Client: An arginine in a loop stands out in this site on an NlpC/P60 family protein from an uncultured Agitococcus species.

The target sequence is: MIEKYLAKHYEWPPCWQLVADVYVNELGLCVDDYTPKTDSMRDVANAFRLALHDNKHGFAQQESANNYDVVLLGKNKKVTHCGLYYNNGVLHSLRNMVIWQPLAQITDTYGLIEYYRYDRNN

The starting nanobody is: QVQLVQSGGGLVQAGGSLRLSCAASVRLSDIDIMGWYRQAPGKQRELVADITRGGTTNYADSGKGRFTISRDNAKNTVYLQMNRLKPEDTAVYYCHALTEGDDIRAAWGQGTQVTVSS

Co-folded model of the target and the binder:
């Protein structure tokens, strides 16, 4: 599964474009695009946090991760990046590449980690 | 802009060892993750190993148990020790660094050829 996405490049904003692509291809789900007009990844990630918070748009926040959960990542209590949880790690897209990092590296790097699970029935 | 200068590499017989070095133009404490990718002819660039600022390592299965990533903060240098080399390890090895500010920035070294003869 992951290997096909590691070879891809995504248009702006790359973190959510990756999420949307995985959801369509692996889950058969289309998710809405909450991207604000900005060139700041932090602003994009914050916009997605606002869109997903309080169980909005079919997502519910989780205390522990399952495969395909949206992951919001941050430092200093601010969200700065987003990706997908998969197999005890996070798949996420940068401007020029897709990487997968084991969760141990993610928790070592980010002080804020939030998981959101899509529920088709909500 | 972070600059990465690689050294090491070359031709070695199967079963031999090589150590790759990558010197950064900034302190390693300013780099979130640093490591190596490799690319064999006709193949995708793939992760080999990396290490976070906090010291947490990640190894691809192809080199796990044979390759060791380490760093020397005083020299701003990351090392990849490659032992028990196989012909399948033949590739160009690229040092890689990610730094995060308002946006995550990637830097790449110039590439070092590693050739393992049978």
């Amino acid at each position: 599964m992951i290997e096909k996405y590691l070879a891809k490049h995504y248009e702006w904003p790359p973190c959510w474009q990756l999420v949307a692509d995985v959801y369509v291809n692996e889950l058969g789900l289309c998710v809405d695009d909450y991207t604000p007009k900005t060139d700041s990844m932090r602003d994009v990630a914050n916009a997605f946090r606002l869109a997903l918070h309080d169980n909005k748009h079919g997502f519910a926040q989780q205390e522990s991760a399952n495969n395909y959960d949206v992951v919001l990542l941050g430092k200093n209590k601010k969200v700065t990046h987003c990706g997908l949880y998969y197999n005890n790690g996070v798949l996420h897209s940068l401007r020029n590449m897709v990487i997968w990092q084991p969760l141990a590296q993610i928790t070592d790097t980010y002080g804020l980690i939030e998981y959101y699970r899509y529920d088709r029935n909500n | 802009q972070v600059q990465l200068v690689q050294s090491g590499g070359g031709l070695v017989q199967a079963g031999g060892s090589l150590r790759l070095s990558c010197a950064a133009s900034v302190r390693l404490s300013d780099i979130d993750i640093m490591g190596w990718y490799r690319q064999a002819p006709g193949k995708q660039r793939e992760l080999v190993a990396d290490i976070t600022r906090g010291g947490t390592t990640n190894y691809a299965d192809s080199g796990k148990g044979r390759f060791t990533i380490s760093r020397d903060n005083a020299k701003n240098t990351v090392y990849l020790q490659m032992n028990r080399l196989k012909p399948e390890d033949t590739a160009v090895y690229y040092c890689h660094a990610l730094t995060e500010g308002d946006d995550i920035r990637a830097a790449w070294g110039q590439g070092t050829q590693v050739t393992v003869s049978s």

How do they meet?

Consultant: Every structure and binding outcome here is a prediction, unsupported by experiment. Numbering is sequential along each chain, not by an antibody scheme. That arginine, target Arg95, forms a salt bridge with Asp103 in the binder's CDR3 loop. Also in CDR3, Glu100 and Asp102 pair with target Lys75 and Arg42, while Leu98 and Ile104 rest against target Leu94. CDR2 lies along the target helix carrying Gln105 and Asp108, and the binder's framework Tyr37 and Trp108 meet target Met97.

Client: The first candidate changes the binder by Thr52→Ser, Glu100→Leu and Asp102→Pro. What happens?

Consultant: Predicted binding is far weaker. Binder Ser52 keeps the hydrogen bond to target Asp108 but loses packing against Gln105. In CDR3, Leu100 reaches target Tyr110, but the salt bridges to target Lys75 and Arg42 go, as does a hydrogen bond to Thr80. These combined losses may be responsible.

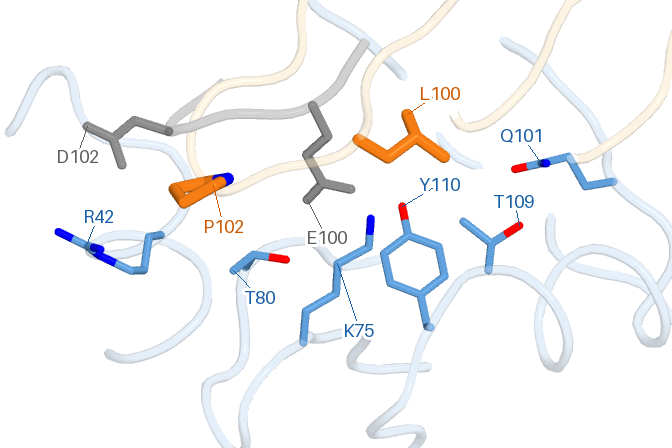
Binder Glu100→Leu and Asp102→Pro near target Arg42, Lys75 and Tyr110, with old side chains gray, new ones orange and target residues blue. In every panel, a dashed line is a polar contact in that particular model; only those that persist from model to model count as bonds in the text.

Client: What about Ile33→Gln with Leu98→Glu?

Consultant: This scores far below the start, with no reliable placement. Binder Ile33, in CDR1, only grazes the target, whereas Leu98 contacts target Leu94. A charge beside that hydrophobic side chain is the likelier problem.

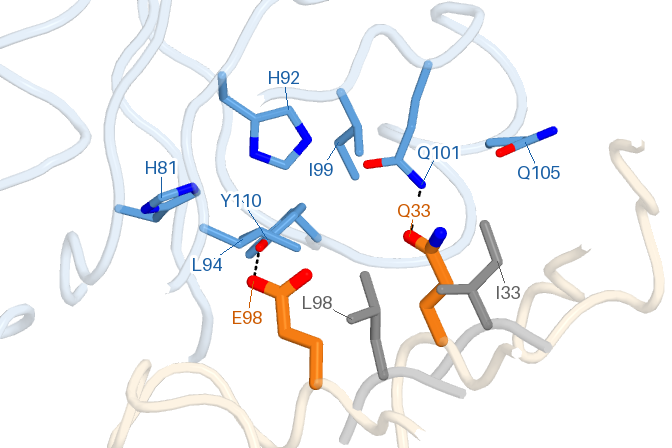
Binder Leu98→Glu and Ile33→Gln near target Leu94, Gln101 and Gln105.

Client: And Thr52→Ser, Thr56→Asn and Thr57→Ile, all in CDR2?

Consultant: The modelled interface deteriorates sharply, and the pose becomes uncertain. Binder Thr56 normally fits against target Ala104, Gln105 and Asp108, with hydrogen bonds to the latter two. Disturbing it is a plausible cause, though it isn't changed alone.

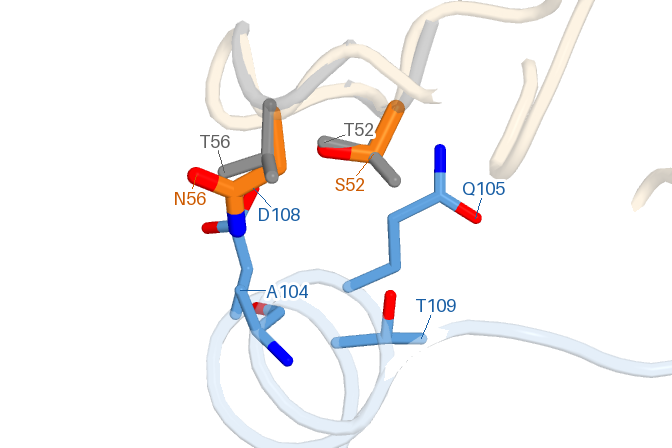
Binder Thr56→Asn and Thr52→Ser, laid onto the earlier pose beside target Gln105 and Asp108.

Client: How do Gly54→Lys and Asp103→Ser fare?

Consultant: Predicted affinity falls. Binder Ser103 touches target Met41 but gives up the packing and salt bridge with Arg95. New contacts, including binder Lys54 against target Asp108, apparently don't compensate.

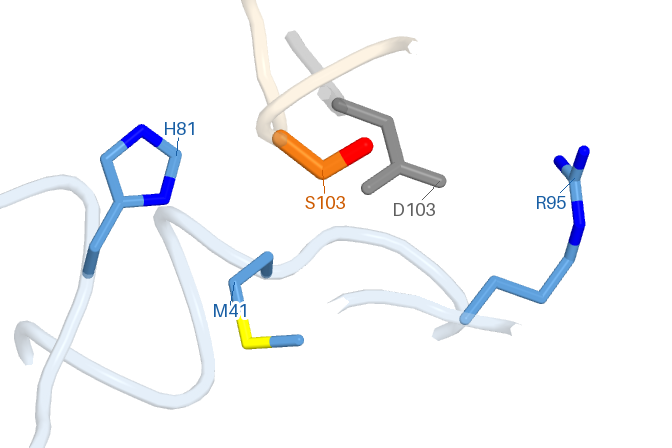
Binder Asp103→Ser near target Met41, His81 and Arg95.

Client: Suppose the changes are Ile33→Val and Glu100→Lys?

Consultant: They are predicted to destabilize the complex greatly, leaving no dependable pose. Reversing the charge at binder position 100 probably turns attraction to target Lys75 into repulsion.

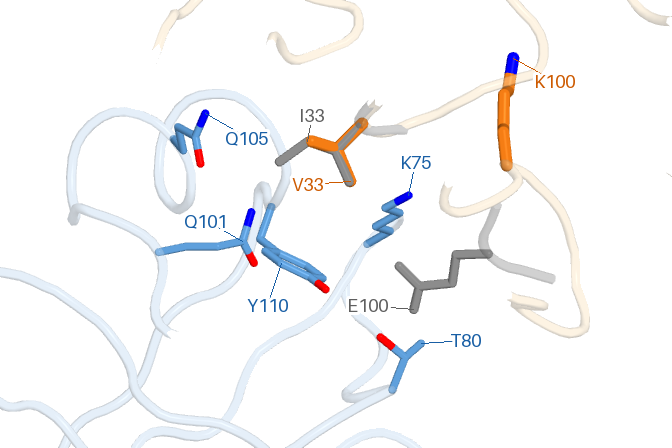
Binder Glu100→Lys and Ile33→Val, overlaid on the earlier pose near target Lys75, Thr80 and Gln101.

Client: What do Ile51→Leu and Asp103→Thr do?

Consultant: The candidate scores below the start. Binder position 51 only brushes target Gln105 either way, while binder Thr103 has no lasting partner. Losing target Arg95 again seems costly.

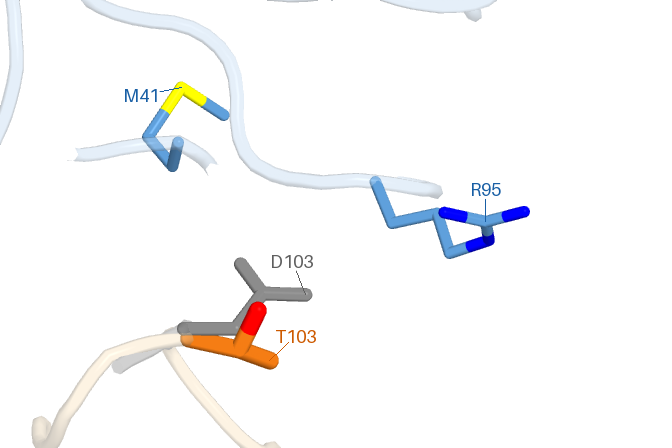
Binder Asp103→Thr near target Met41 and Arg95.

Client: And Thr56→Lys with Ile104→Lys?

Consultant: Predicted affinity falls steeply, and the binder can't be placed with confidence. Long, charged side chains replace both the threonine on the target helix and the isoleucine against target His81 and Leu94. Either could spoil the fit.

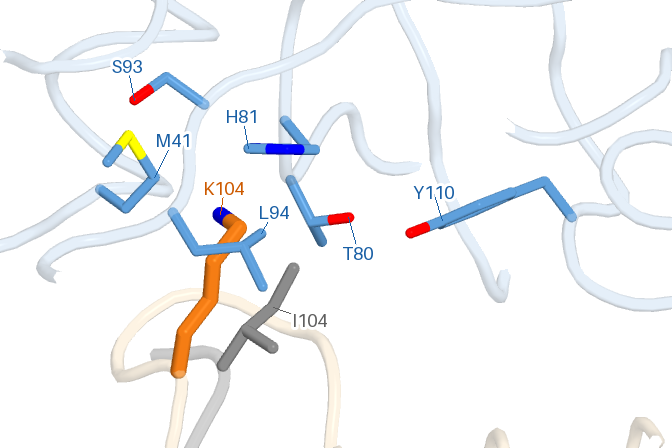
Binder Ile104→Lys, laid onto the earlier pose near target His81 and Leu94.

Client: What comes of Asp32→Leu, Asp103→Asn and Ile104→Tyr?

Consultant: The modelled interface improves, making this the running best. Binder Tyr104 spreads across target Met41, Thr80 and His81, hydrogen-bonds to Thr80 and pairs backbones with Arg95. Binder Asn103 loses the salt bridge but, unlike serine or threonine earlier, stays against target Arg95 and hydrogen-bonds to the backbone of Asp39 and Met41. In CDR1, Leu32 trades a salt bridge with target Lys75 for packing against Thr109. Binder Asp102 also lets go of target Arg42, so close fit and hydrogen bonds seem to outweigh the lost charge pairs. The changes share the credit.

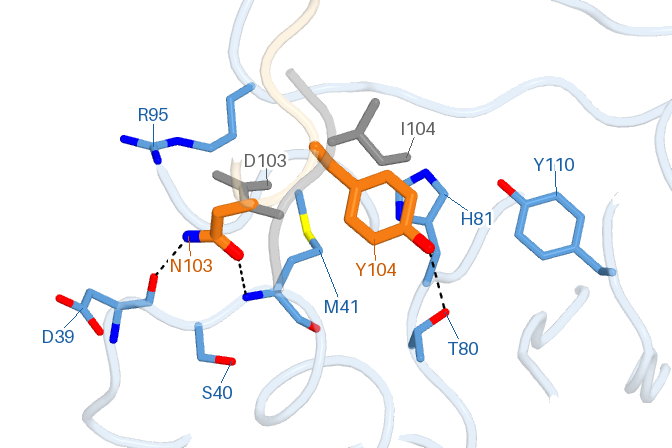
Binder Ile104→Tyr and Asp103→Asn among target Asp39, Met41, Thr80, His81 and Arg95.

Client: From there, what about Thr56→Ser and Tyr104→Leu?

Consultant: Predicted binding is much weaker, with no trustworthy pose. Leucine lacks tyrosine's ring and hydroxyl, and serine lacks threonine's methyl, so both binder loops may lose their fit.

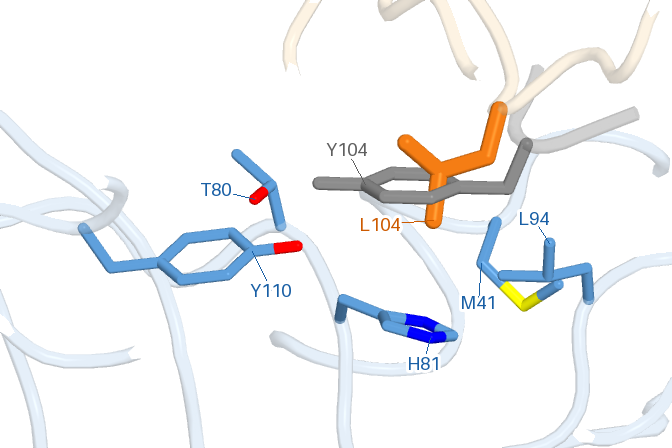
Binder Tyr104→Leu, overlaid on the earlier pose near target Met41, Thr80 and His81.

Client: And Gly54→Arg, Thr57→Gln and Asn103→Trp?

Consultant: That scores far below the running best. Binder Arg54 gains a salt bridge to target Asp108, but binder Thr56 loses its backbone bond there, and position 57 stays peripheral. Binder Trp103 merely skims target Asp39 and Arg95, without asparagine's hydrogen bonds, perhaps because it is too bulky.

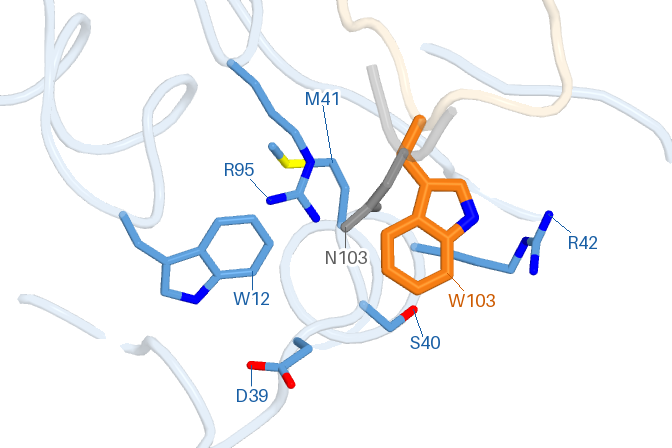
Binder Asn103→Trp near target Asp39, Met41 and Arg95.

Client: How about Arg53→Ser with Ala106→Met?

Consultant: Predicted affinity rises, and both changes carry forward. Binder Met106 keeps the backbone hydrogen bond to target Asn96 and adds hydrophobic contact with Leu94 and Met97. Binder Ser53 has no steady partner, but the positive charge near target Lys75 is gone. Either effect could help.

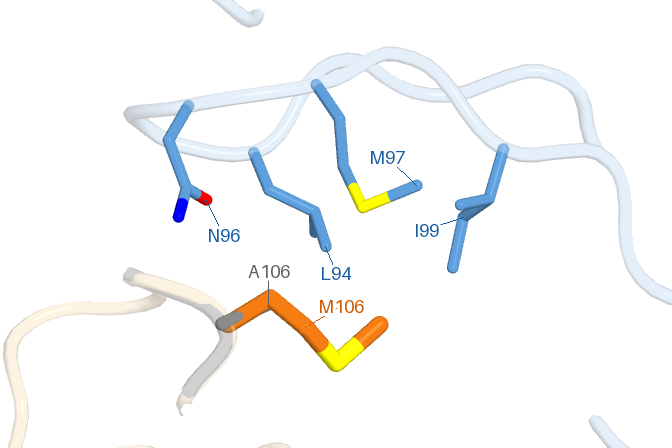
Binder Ala106→Met near target Leu94, Asn96 and Met97.

Client: What follows from Glu100→Thr, Arg105→Leu and Met106→Leu?

Consultant: Predicted binding is about level, so the running best stays. Both leucines preserve the packing along target residues 94 to 97. Binder Thr100 loses glutamate's contacts, by now with target Arg42 and Thr80, while removing binder Arg105 takes a like charge away from target Arg95. These effects may cancel.

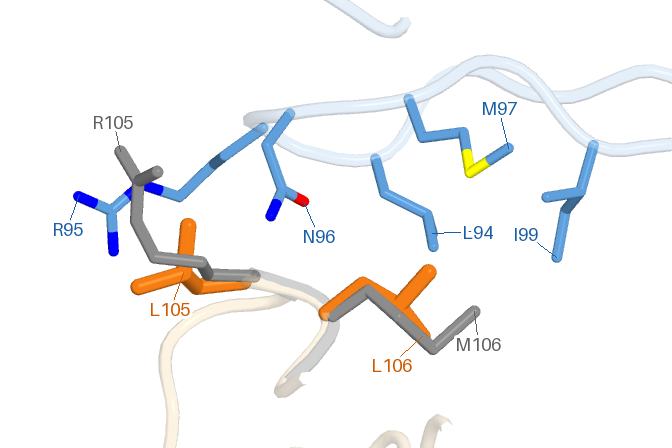
Binder Met106→Leu and Arg105→Leu along target Leu94, Arg95, Asn96 and Met97.

Client: And Thr52→Ser with Ser53→Thr?

Consultant: The pair is predicted to stabilize the complex and joins the running best. Binder Ser52 retains its contacts with target Gln105 and Asp108, binder Thr53 reaches target Thr109, and binder Gly54 gains a backbone-to-backbone hydrogen bond with target Asp108. CDR2 seems to sit more snugly. Thr52→Ser also appears in earlier low-scoring candidates, which shows why a group's result can't be pinned on each member.

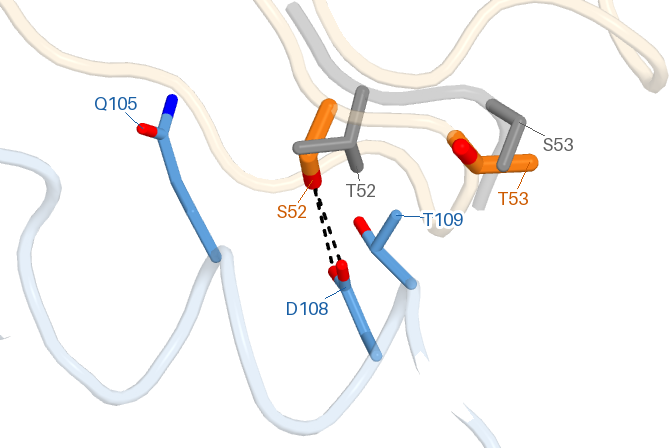
Binder Thr52→Ser and Ser53→Thr beside target Gln105, Asp108 and Thr109.

Client: What do Asn103→Ser and Arg105→Met give?

Consultant: The modelled interface deteriorates. Binder Met105 packs much as arginine does, but Ser103 exchanges the hydrogen bonds to target Asp39 and Met41 for a backbone bond to Arg95, probably a poor trade. Binder Gly54 also loses its backbone pairing.

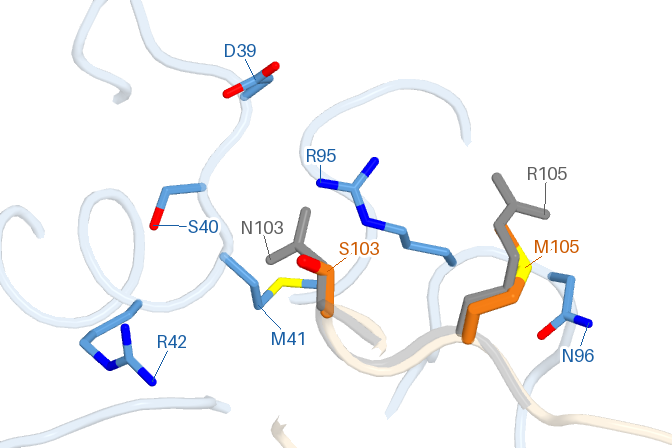
Binder Asn103→Ser and Arg105→Met near target Asp39, Met41, Arg95 and Asn96.

Client: And Ser52→Ile, Thr53→Pro and Tyr104→Arg?

Consultant: Predicted affinity falls sharply, and no convincing pose emerges. Isoleucine and proline may distort CDR2 at the helix, while arginine replaces the ring lying against target Met41 and His81. Their effects can't be separated.

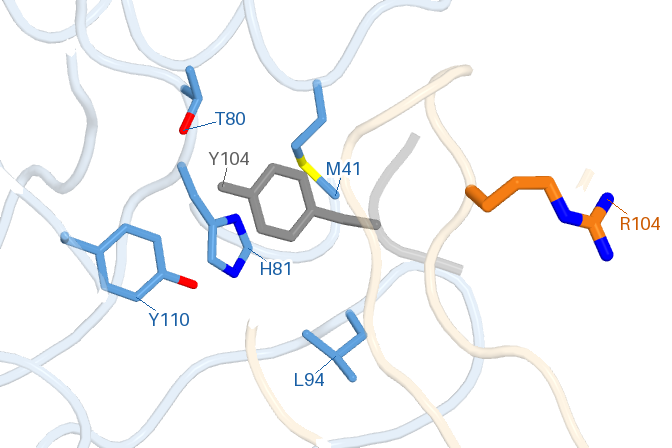
Binder Tyr104→Arg, laid onto the earlier pose near target Met41, Thr80 and His81.

Client: What about Gly54→Ala with Tyr104→Asp?

Consultant: Predicted binding is weaker. Binder Asp104 still touches target Met41 and hydrogen-bonds to His81, but no longer reaches Thr80. Binder Ala54 rests against target Asp108 without glycine's backbone bonds, suggesting that even a methyl disturbs this part of CDR2.

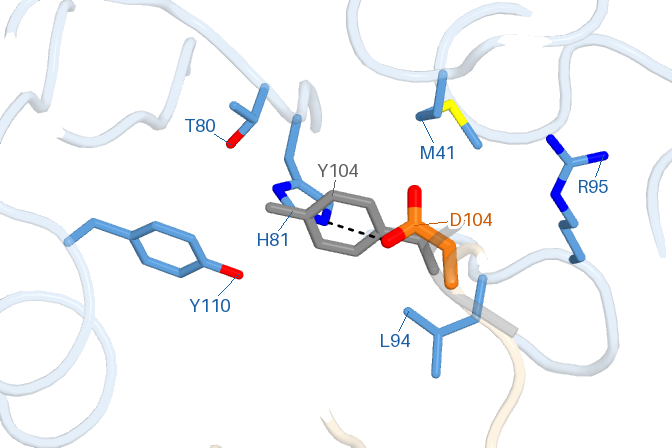
Binder Tyr104→Asp near target Met41, Thr80 and His81.

Client: How do Ile51→Leu, Thr56→Ile and Asn103→Lys compare?

Consultant: They score below the running best. Binder Leu51 remains marginal, and Ile56 lies against the helix but has no hydroxyl to offer target Asp108. Binder Lys103 loses the bonds to target Asp39 and Met41. Missing hydrogen bonds in both loops probably contribute.

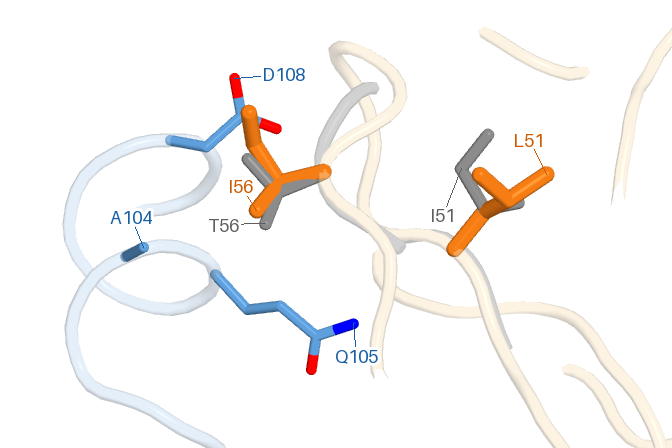
Binder Thr56→Ile and Ile51→Leu beside target Ala104, Gln105 and Asp108.

Client: Which design is best overall?

Consultant: The one carrying Asp32→Leu, Thr52→Ser, Arg53→Thr, Asp103→Asn, Ile104→Tyr and Ala106→Met. It scores far above the start, with a confidently predicted interface.

Its sequence is: QVQLVQSGGGLVQAGGSLRLSCAASVRLSDILIMGWYRQAPGKQRELVADISTGGTTNYADSGKGRFTISRDNAKNTVYLQMNRLKPEDTAVYYCHALTEGDNYRMAWGQGTQVTVSS

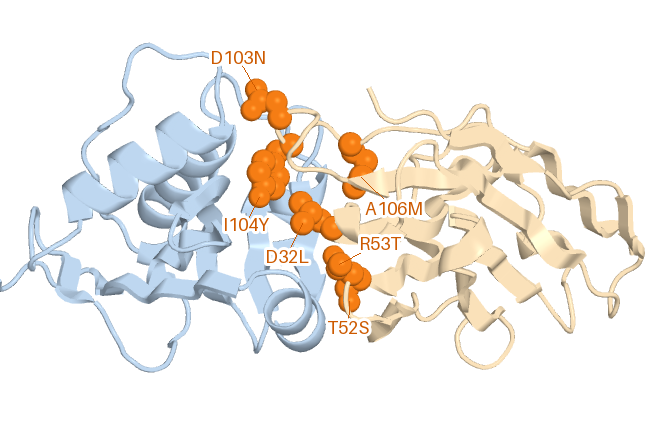
The final complex, with the target pale blue, the binder pale orange and side chains that differ from the start as orange spheres.

Client: So what does this target want from a binder?

Consultant: At the target's Gln105 and Asp108, the predictions favor small CDR2 residues that hydrogen-bond through side chain or backbone: Ser52, Gly54 and Thr56. Binder Leu32 and Thr53 cover neighboring target Thr109.

In CDR3, they favor asparagine's amide at 103 for the target backbone at Asp39 and Met41, and tyrosine's ring and hydroxyl at 104 for target Met41, Thr80 and His81. Target Leu94 and Met97 suit hydrophobic partners, supplied by binder Leu98, methionine or leucine at 106, and framework Tyr37 and Trp108.

The predictions discourage charges at binder positions 98 and 104, positive residues near target Lys75, side chains at binder position 54, and replacing binder Thr56 or Asn103. Since every candidate combines changes, these preferences are inferences, but together they favor close packing and well-placed hydrogen bonds over simply adding salt bridges.